# Three Loops on a Helical Surface: A Nanobody Against Syntaxin 17

The target is Syntaxin 17, and the binder is a nanobody; residues are numbered sequentially along each chain.

Target sequence: MSEDEERVKLRRVEPAIQKFIKVVIPTDLERLRKHQINIEKYQRCRLWDRLHAEHIHAGRTVQQLRSNIQQMEKLCLKVHTDDRGVLKRMMDPVKEAASGAIAEFLQLHLQSAEELKNQFNDDGTSLQSPLTRSMTIGEHSGY

Starting binder sequence: DVQLQASGGGSVQAGGSLRLSCVASQNIRRFALVGWYRQVPGSQRERVALISRRGTDYAGSVEGRFTISRDNAKNSIYLQMNNLKPEDSAVYYCRAIGLSDYWGQGTQVTVSS

Co-folded model of the target and the binder:
Amino acid sequence: MSEDEERVKLRRVEPAIQKFIKVVIPTDLERLRKHQINIEKYQRCRLWDRLHAEHIHAGRTVQQLRSNIQQMEKLCLKVHTDDRGVLKRMMDPVKEAASGAIAEFLQLHLQSAEELKNQFNDDGTSLQSPLTRSMTIGEHSGY
Amino acid sequence: DVQLQASGGGSVQAGGSLRLSCVASQNIRRFALVGWYRQVPGSQRERVALISRRGTDYAGSVEGRFTISRDNAKNSIYLQMNNLKPEDSAVYYCRAIGLSDYWGQGTQVTVSS
């Protein structure tokens, strides 16, 4: 059985991909931006408990953003090979924005997490959560 | 799919220098964040140095001694390691981060007293 016989036409998947591009992924990006603003605020104001919680929430938003991009890319793969170029060009701008946003957050997260760890060194409390550890060091492949 | 090949490790005396290289199989400009991590047996990998469009980021333990750089034309990332200490001994891994995470296979650095 040929895999091409299970491919769908561009017209069937394009509306779903447009929803990712115009709604789903921009919503994730806005959520991530709000987390970054809060992290900077909580760090400046020395609100360490809120800072820790915000890092956890931001990590979940990054996971959701990556998952949503993967789902969009899977839809692209269902289309006949000849039509994928159109979809790829449509998806490229939002993928670039997401890649940049993830990188910005990760740098902020690493800097902020190190500062938070130093603040608690006197009492010996570990600041790393399972989710934060998964984002930074605990998974060798990243996800 | 992207592959990262790390090299340049070896054995040196304390105070010595090494230069690590990491070559990517695809255009390294596609990754928003690239850099180096290290791992000693029994511990988790730790950040050493990262580079992005916003600049460089170093772990406190290597600040002033290590320098990360990128050559986009050669699809390569470098780590210049000066004034090496025994505590720098580890397997060093390059990493490229974007929509997916990629790791190199690592290169061993051993610093003796």
């Amino acid at each position: 059985m040929s895999e091409d016989e299970e491919r769908v036409k561009l017209r069937r998947v394009e509306p779903a991909i447009q929803k990712f591009i115009k709604v789903v992924i921009p919503t994730d990006l806005e959520r991530l931006r709000k987390h970054q603003i809060n992290i900077e605020k909580y760090q400046r104001c020395r609100l360490w408990d809120r800072l820790h919680a915000e890092h956890i929430h931001a990590g979940r938003t990054v996971q959701q953003l990556r998952s949503n991009i993967q789902q969009m890319e899977k839809l692209c793969l269902k289309v006949h090979t000849d039509d994928r170029g159109v979809l790829k060009r449509m998806m490229d701008p939002v993928k670039e924005a997401a890649s940049g946003a993830i990188a910005e957050f990760l740098q902020l997260h690493l800097q902020s997490a190190e500062e938070l760890k130093n603040q608690f060194n006197d009492d010996g409390t570990s600041l790393q959560s399972p989710l934060t550890r998964s984002m930074t060091i605990g998974e060798h492949s990243g996800y | 799919d992207v592959q990262l090949q790390a090299s340049g490790g070896g054995s040196v005396q304390a105070g010595g220098s090494l230069r690590l290289s990491c070559v990517a199989s695809q255009n390294i400009r596609r990754f928003a964040l690239v850099g180096w991590y290290r791992q000693v047996p029994g511990s988790q990998r730790e950040r050493v140095a990262l580079i992005s469009r916003r600049g460089t980021d170093y772990a406190g333990s290597v600040e002033g001694r290590f320098t990360i750089s990128r050559d986009n034309a050669k699809n390569s990332i470098y780590l210049q390691m000066n004034n090496l200490k025994p505590e720098d001994s580890a397997v060093y891994y390059c990493r490229a981060i974007g929509l997916s995470d990629y790791w190199g296979q690592g290169t061993q650095v051993t610093v003796s007293s």

Every structure here is computed, and every verdict on binding rests on computed interface scores, not on laboratory measurements.

## The CDR3 loop

The first candidate is G98R, in the binder's CDR3. It replaces a residue that has no side chain with a long, positively charged one. The starting design has no reliably modelled binding mode, so what Gly98 touches is unknown. Predicted affinity is essentially unchanged, and the starting design remains the incumbent. Arg98 has no dependable placement either, so the contacts offer no explanation.

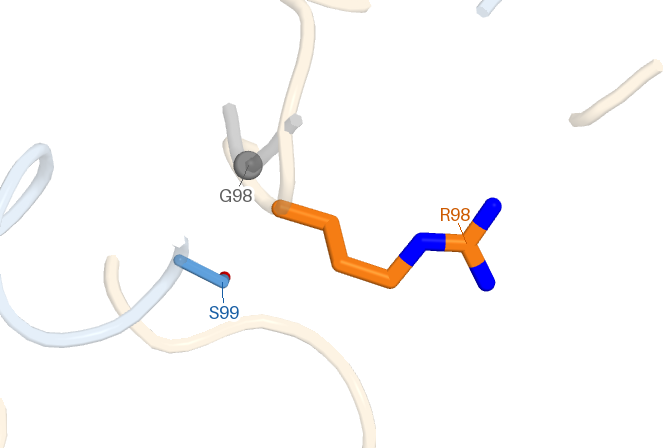
G98R beside the target's Ser99, with the old side chain in gray, the new one in orange and the target in blue. Throughout, dashed lines are the polar contacts of just the one model drawn; the text follows the consensus of the predictions, so the two can differ.

One position along, L99Y exchanges an aliphatic side chain for an aromatic one with a hydroxyl group. The contacts of Leu99 are equally unresolved beforehand. This change is predicted to bind better, and it becomes the incumbent. Tyr99 now packs against the target's Ile69 and Lys95, while its backbone hydrogen-bonds to the target's Ser99. The broad aromatic ring probably suits this mix of a greasy side chain and a long, charged one.

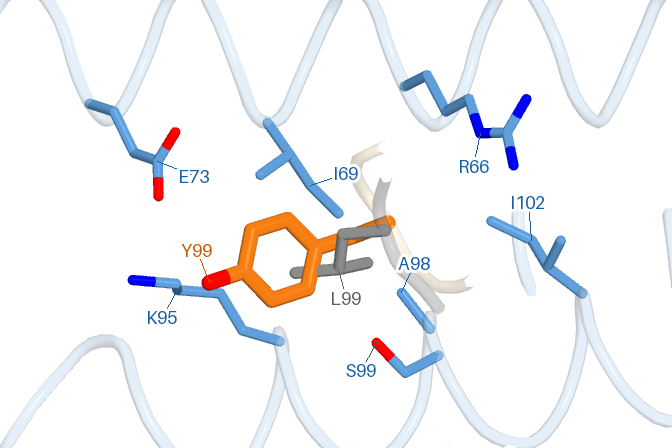
L99Y among the target's Ile69, Lys95, Ser99 and neighboring residues.

## CDR2 at Gln107, CDR3 at Arg66

In CDR2, the binder's Ser52 hydrogen-bonds to the target's Gln107. The candidate S52T keeps the hydroxyl and adds a methyl group. Predicted binding is weaker, so the incumbent stays. Thr52 packs against Gln107, but the hydrogen bond is no longer seen, and the binder's Leu33 loses its own packing on Gln107. The extra methyl may be enough to disturb a close polar fit.

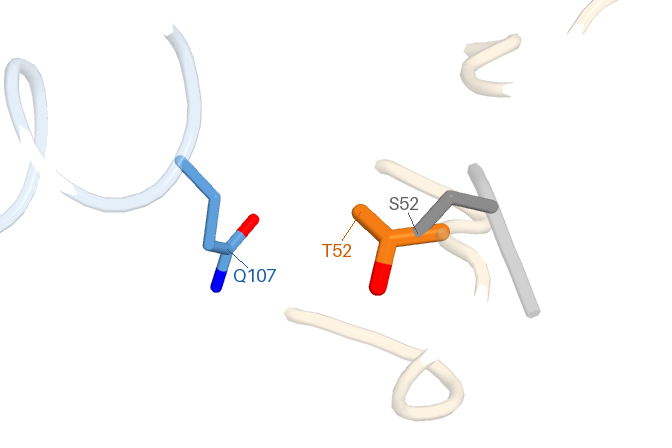
S52T facing the target's Gln107.

With Tyr99 in place, the binder's Gly98 has a defined role: its backbone hydrogen-bonds to the target's Arg66. The change G98V adds a branched, nonpolar side chain there. It is computed to be strongly unfavorable, and the incumbent is kept. The model no longer settles on a reliable arrangement for residue 98. A likely reading is that this spot has little room for a side chain.

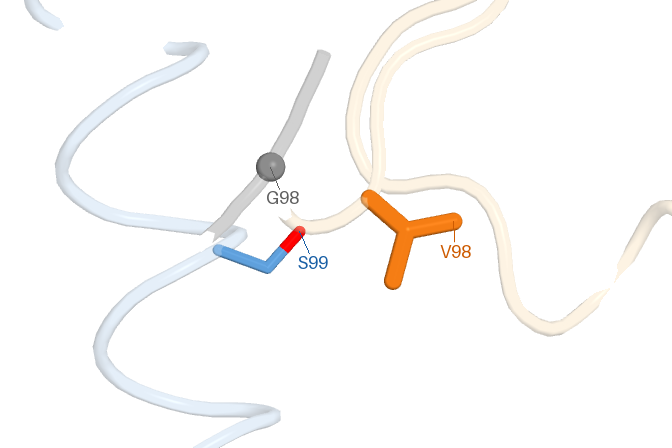
G98V beside the target's Ser99.

S52V removes the hydroxyl of Ser52, and with it the side chain's means of hydrogen-bonding to Gln107. The candidate is predicted to bind worse and is set aside. Val52 packs on Gln107, but Leu33 loses its packing on the target's Ala103 and Gln107, and the backbone bond from Tyr99 to Ser99 disappears. There are gains: the backbone of Arg30 bonds to Ser99, and Tyr37 packs on Gly138 and hydrogen-bonds to the backbone of Met135. They do not offset the predicted loss, which probably reflects a nonpolar side chain meeting a polar partner.

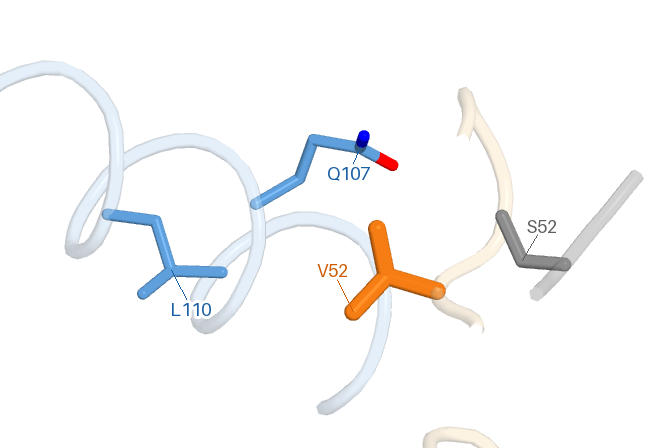
S52V near the target's Gln107 and Leu110.

## CDR1 at Ser99, CDR2 at Glu104

The binder's Ala32, in CDR1, makes only light contact with the target's Ser99, Gly100 and Ala103. A32P puts a compact, rigid ring in its place. Predicted affinity is much higher, and this candidate becomes the incumbent. Pro32 packs firmly on Ser99 and Ala103, and elsewhere the side chain of the binder's Arg95 gains a hydrogen bond to the backbone of the target's Tyr143. The likely benefit is additional nonpolar surface held in a rigid shape.

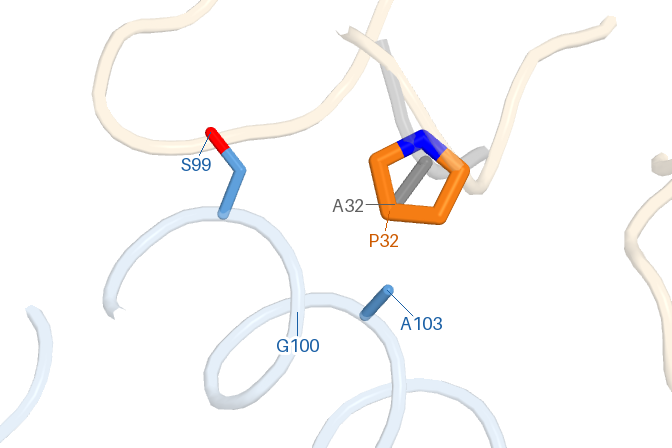
A32P over the target's Ser99, Gly100 and Ala103.

In CDR2, the binder's Arg54 forms a salt bridge with the target's Glu104 and also packs on Gln107. R54K keeps the positive charge on a slimmer side chain. The change is predicted to stabilize the complex, and it is carried forward. Lys54 retains the salt bridge but not the packing on Gln107. Leu33 also leaves Gln107, while the binder's Asp101 now packs on Arg66. Preserving the charge plausibly preserves the key attraction, but the contacts do not clearly show why lysine should surpass arginine.

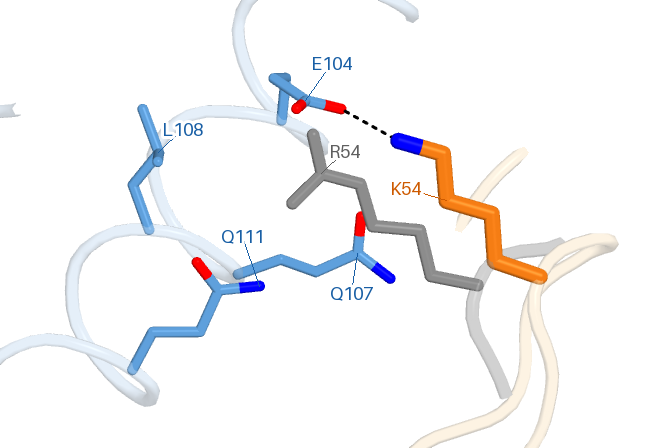
R54K near the target's Glu104, Gln107, Leu108 and Gln111.

## CDR3 between Arg66 and Lys95

In the incumbent, Tyr99 still packs on Ile69 and Lys95 and bonds to Ser99 through its backbone. Y99V substitutes a small, branched aliphatic residue. Predicted binding is far weaker, and the incumbent holds. The whole binding pose shifts: Val99 packs on Ile69, Lys95, Ala98 and Ser99, and its backbone bonds to Arg66 instead. The binder's Arg30 also moves away from the like-charged Lys95. More neighbors do not mean a better prediction here; the missing aromatic surface is a plausible cause.

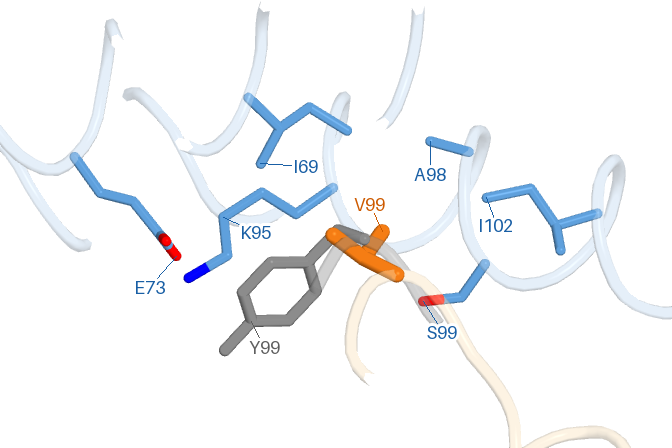
Y99V among the target's Ile69, Lys95, Ala98, Ser99 and nearby residues.

G98R now meets a defined interface, in which Gly98 bonds to Arg66 through its backbone. The candidate is predicted to destabilize the complex severely, and it is not adopted. Arg98 finds a salt bridge with the target's Glu96 and packs on Ser99, yet its backbone bond to Arg66 is gone, as is Asp101's packing on that residue. Leu33 regains Gln107, the backbone of Tyr99 bonds to Arg66, and Arg30 no longer sits near Lys95. The bulk of arginine probably costs more than its new charge pairing returns.

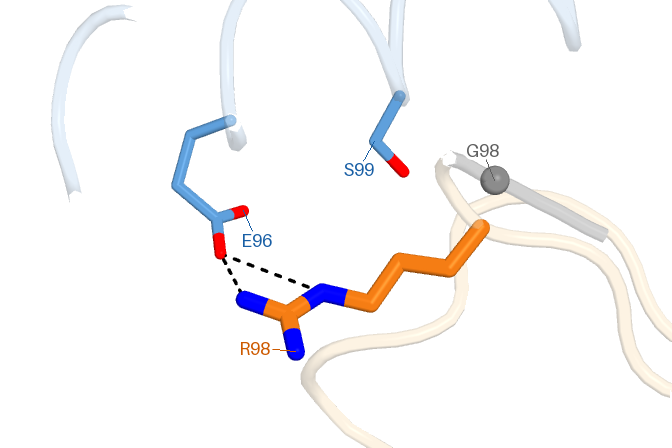
G98R near the target's Glu96 and Ser99.

G98F tests a large aromatic side chain at the same place, where the glycine backbone bonds to Arg66. It is computed to be highly unfavorable, leaving the incumbent unchanged. No trustworthy placement emerges for Phe98, so its contacts cannot be described. The result is consistent with a shortage of space.

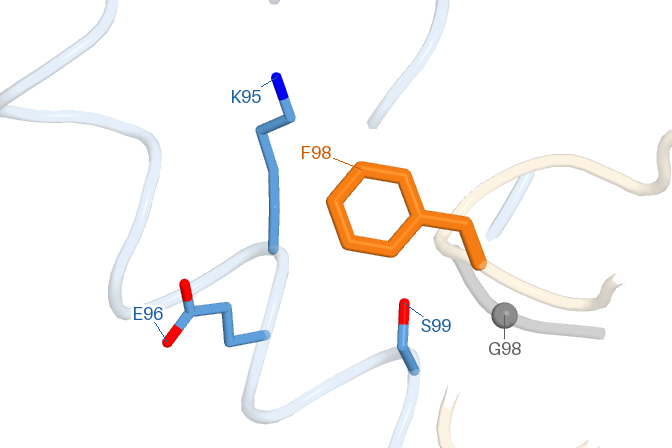
G98F near the target's Lys95, Glu96 and Ser99.

## CDR1 and CDR3 around Ser99

Pro32 packs on the target's Ser99 in the incumbent. P32G strips away the ring and leaves a flexible residue with no side chain. Predicted affinity falls steeply, and proline is retained. Gly32 only grazes Ser99 and Ala103, and Arg95 loses its bond to the backbone of Tyr143. Leu33 gains packing on Gln107, and two close pairs of like charges, Arg30 with Lys95 and Arg95 with Arg66, separate. The lost nonpolar surface is a reasonable explanation.

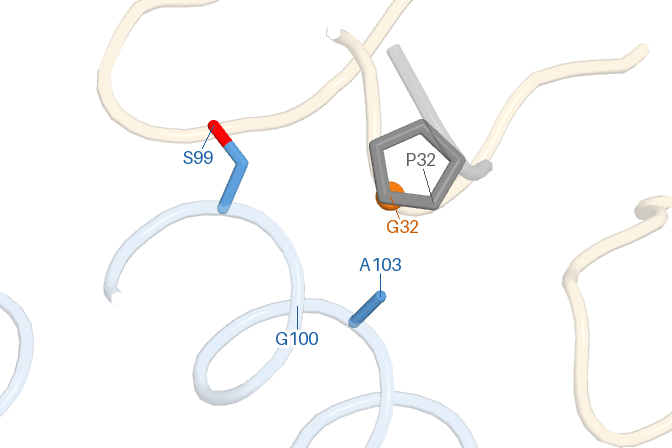
P32G over the target's Ser99, Gly100 and Ala103.

G98D places a negative charge where the glycine backbone bonds to the positively charged Arg66. Could the opposite charge help? The candidate is predicted to bind much worse, and it is dropped. Asp98 makes only slight contact with Arg66, Ser99 and Ile102. New bonds form elsewhere: the binder's Arg47 pairs with the target's Glu114, and Tyr99 reaches Arg66 through its backbone and Glu73 through its side chain. Asp101 loses its packing on Arg66, and both like-charged pairs separate. Even a modest side chain appears to be too much here.

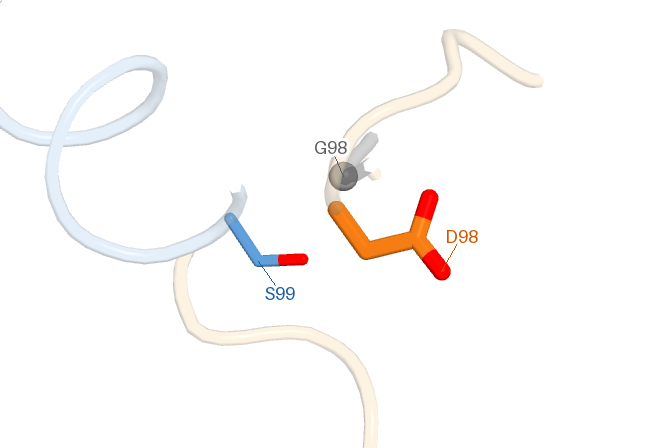
G98D beside the target's Ser99.

Y99L replaces the aromatic ring, which packs on Ile69 and Lys95, with a larger aliphatic group than valine. It is predicted to bind worse, so tyrosine stays. The pose shifts again, with Leu99 packing on Ile69, Lys95, Ala98 and Ser99 and its backbone bonding to Arg66. Leu33 gains Gln107, Lys54 packs on Glu104, and the binder's Asp57 hydrogen-bonds to Gln111, whereas Arg47 loses Leu110. The two like-charged pairs also part. Nonpolar bulk alone seems unable to replace the aromatic ring.

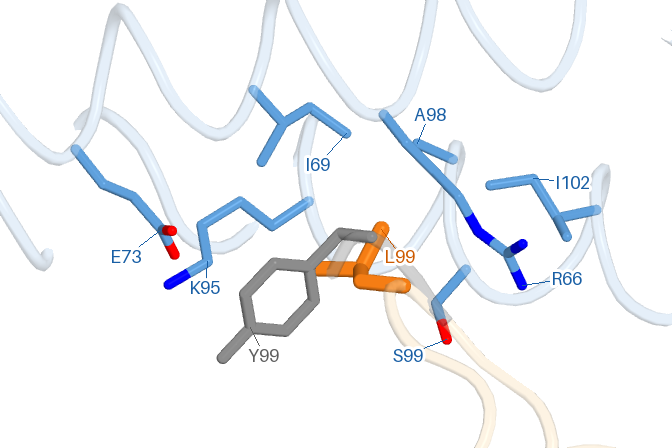
Y99L among the target's Arg66, Ile69, Lys95, Ala98 and nearby residues.

## Across the three loops

The binder's Leu50, in CDR2, lightly touches the target's Leu106 and Leu110. L50Y introduces a bigger, partly polar aromatic side chain. Predicted binding is far weaker, and the incumbent survives. Tyr50 actually packs on Leu110, so the listed contacts do not account for the drop; its added size may strain the surroundings.

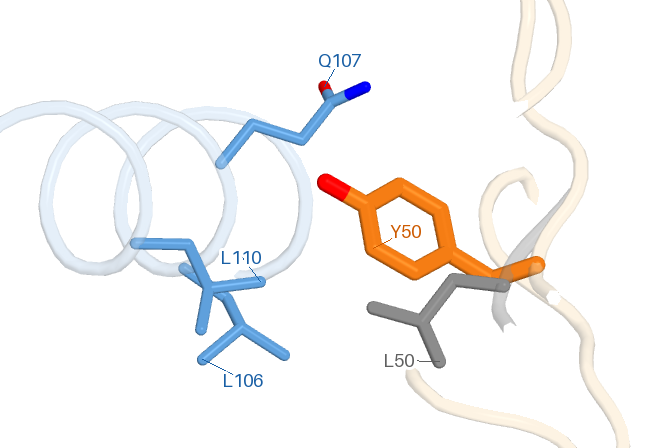
L50Y near the target's Leu106, Gln107 and Leu110.

P32L trades the compact ring that packs on Ser99 for a longer, more flexible nonpolar side chain. The change is computed to be very unfavorable and is rejected. The pose shifts, Leu32 only brushes Gly100 and Ala103, and Arg95 loses its bond to the backbone of Tyr143. Arg30 also leaves the vicinity of Lys95. Proline's rigidity, not just its nonpolar character, may therefore matter.

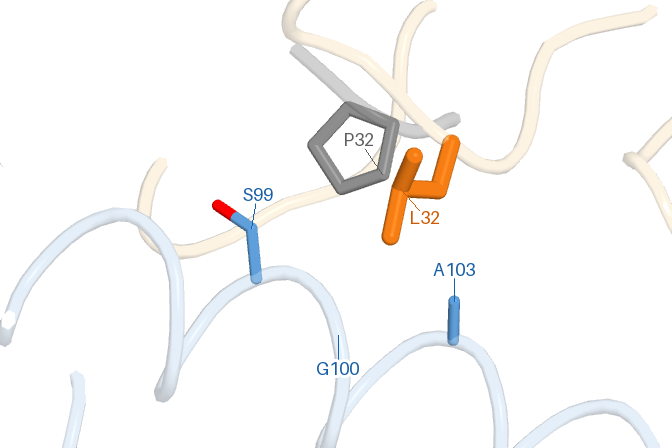
P32L over the target's Ser99, Gly100 and Ala103.

In CDR3, the binder's Ser100 lightly touches Arg66. S100Q extends this small polar side chain. Predicted affinity is lower, and serine is kept. Gln100 makes slight contact with Arg66 and Glu73, while Tyr99 bonds to Arg66 through its backbone and to Glu73 through its side chain. Leu33 gains Gln107, and both like-charged pairs separate. These contacts do not explain the decline.

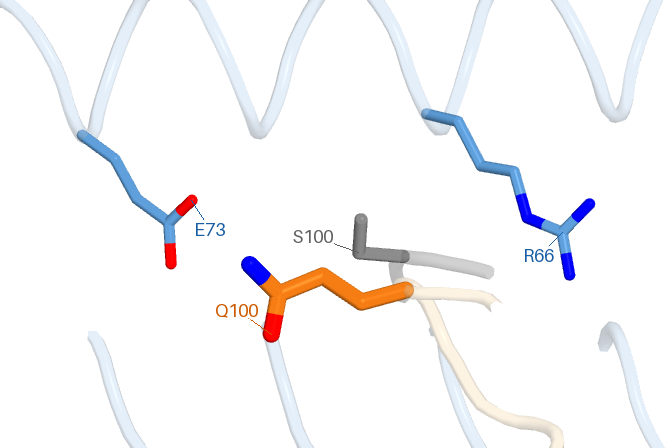
S100Q near the target's Arg66 and Glu73.

G98Q puts a long, uncharged polar side chain where the glycine backbone bonds to Arg66. The candidate is predicted to destabilize the complex greatly, and the incumbent remains. Gln98 has no reliably modelled contacts. Lack of room again fits the result, though it is not shown directly.

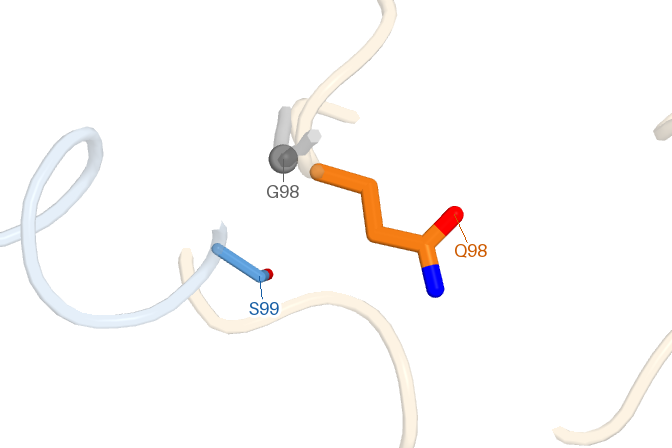
G98Q beside the target's Ser99.

## What this target wants from a binder

The best design overall is the incumbent carrying L99Y/A32P/R54K, with predicted binding far stronger than that of the starting design.

Final binder sequence: DVQLQASGGGSVQAGGSLRLSCVASQNIRRFPLVGWYRQVPGSQRERVALISRKGTDYAGSVEGRFTISRDNAKNSIYLQMNNLKPEDSAVYYCRAIGYSDYWGQGTQVTVSS

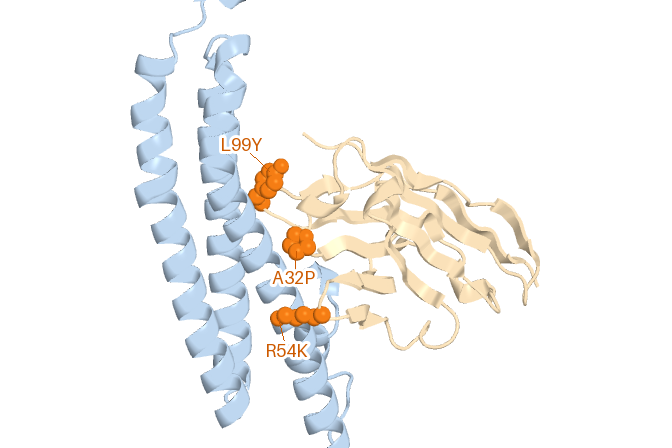
The whole final complex, with the target in pale blue, the binder in pale orange and the changed side chains as orange spheres.

The predictions favor an aromatic residue at binder position 99, where tyrosine meets Ile69 and Lys95; valine and leucine both fare worse despite packing there. At position 98 they favor glycine, whose backbone reaches Arg66. Once the interface is defined, every side chain tried there is strongly unfavorable, whether charged, polar, aliphatic or aromatic.

Position 32 favors a compact, rigid nonpolar residue against Ser99: proline is predicted to do far better than alanine, glycine or leucine. Position 52 favors serine, small and able to hydrogen-bond to Gln107. Position 54 favors a positive charge facing Glu104, with lysine ahead of arginine for reasons that remain unclear.

Larger replacements at positions 50 and 100 are best avoided, judging by the single one tried at each. Leu33 and Ile97 also pack on the target's nonpolar Leu106, and Arg47 packs on Leu110, but these binder positions are never varied, so their importance is only suggested. Above all, a new contact or salt bridge is a poor bargain, by these predictions, if it disturbs the close fit of CDR3.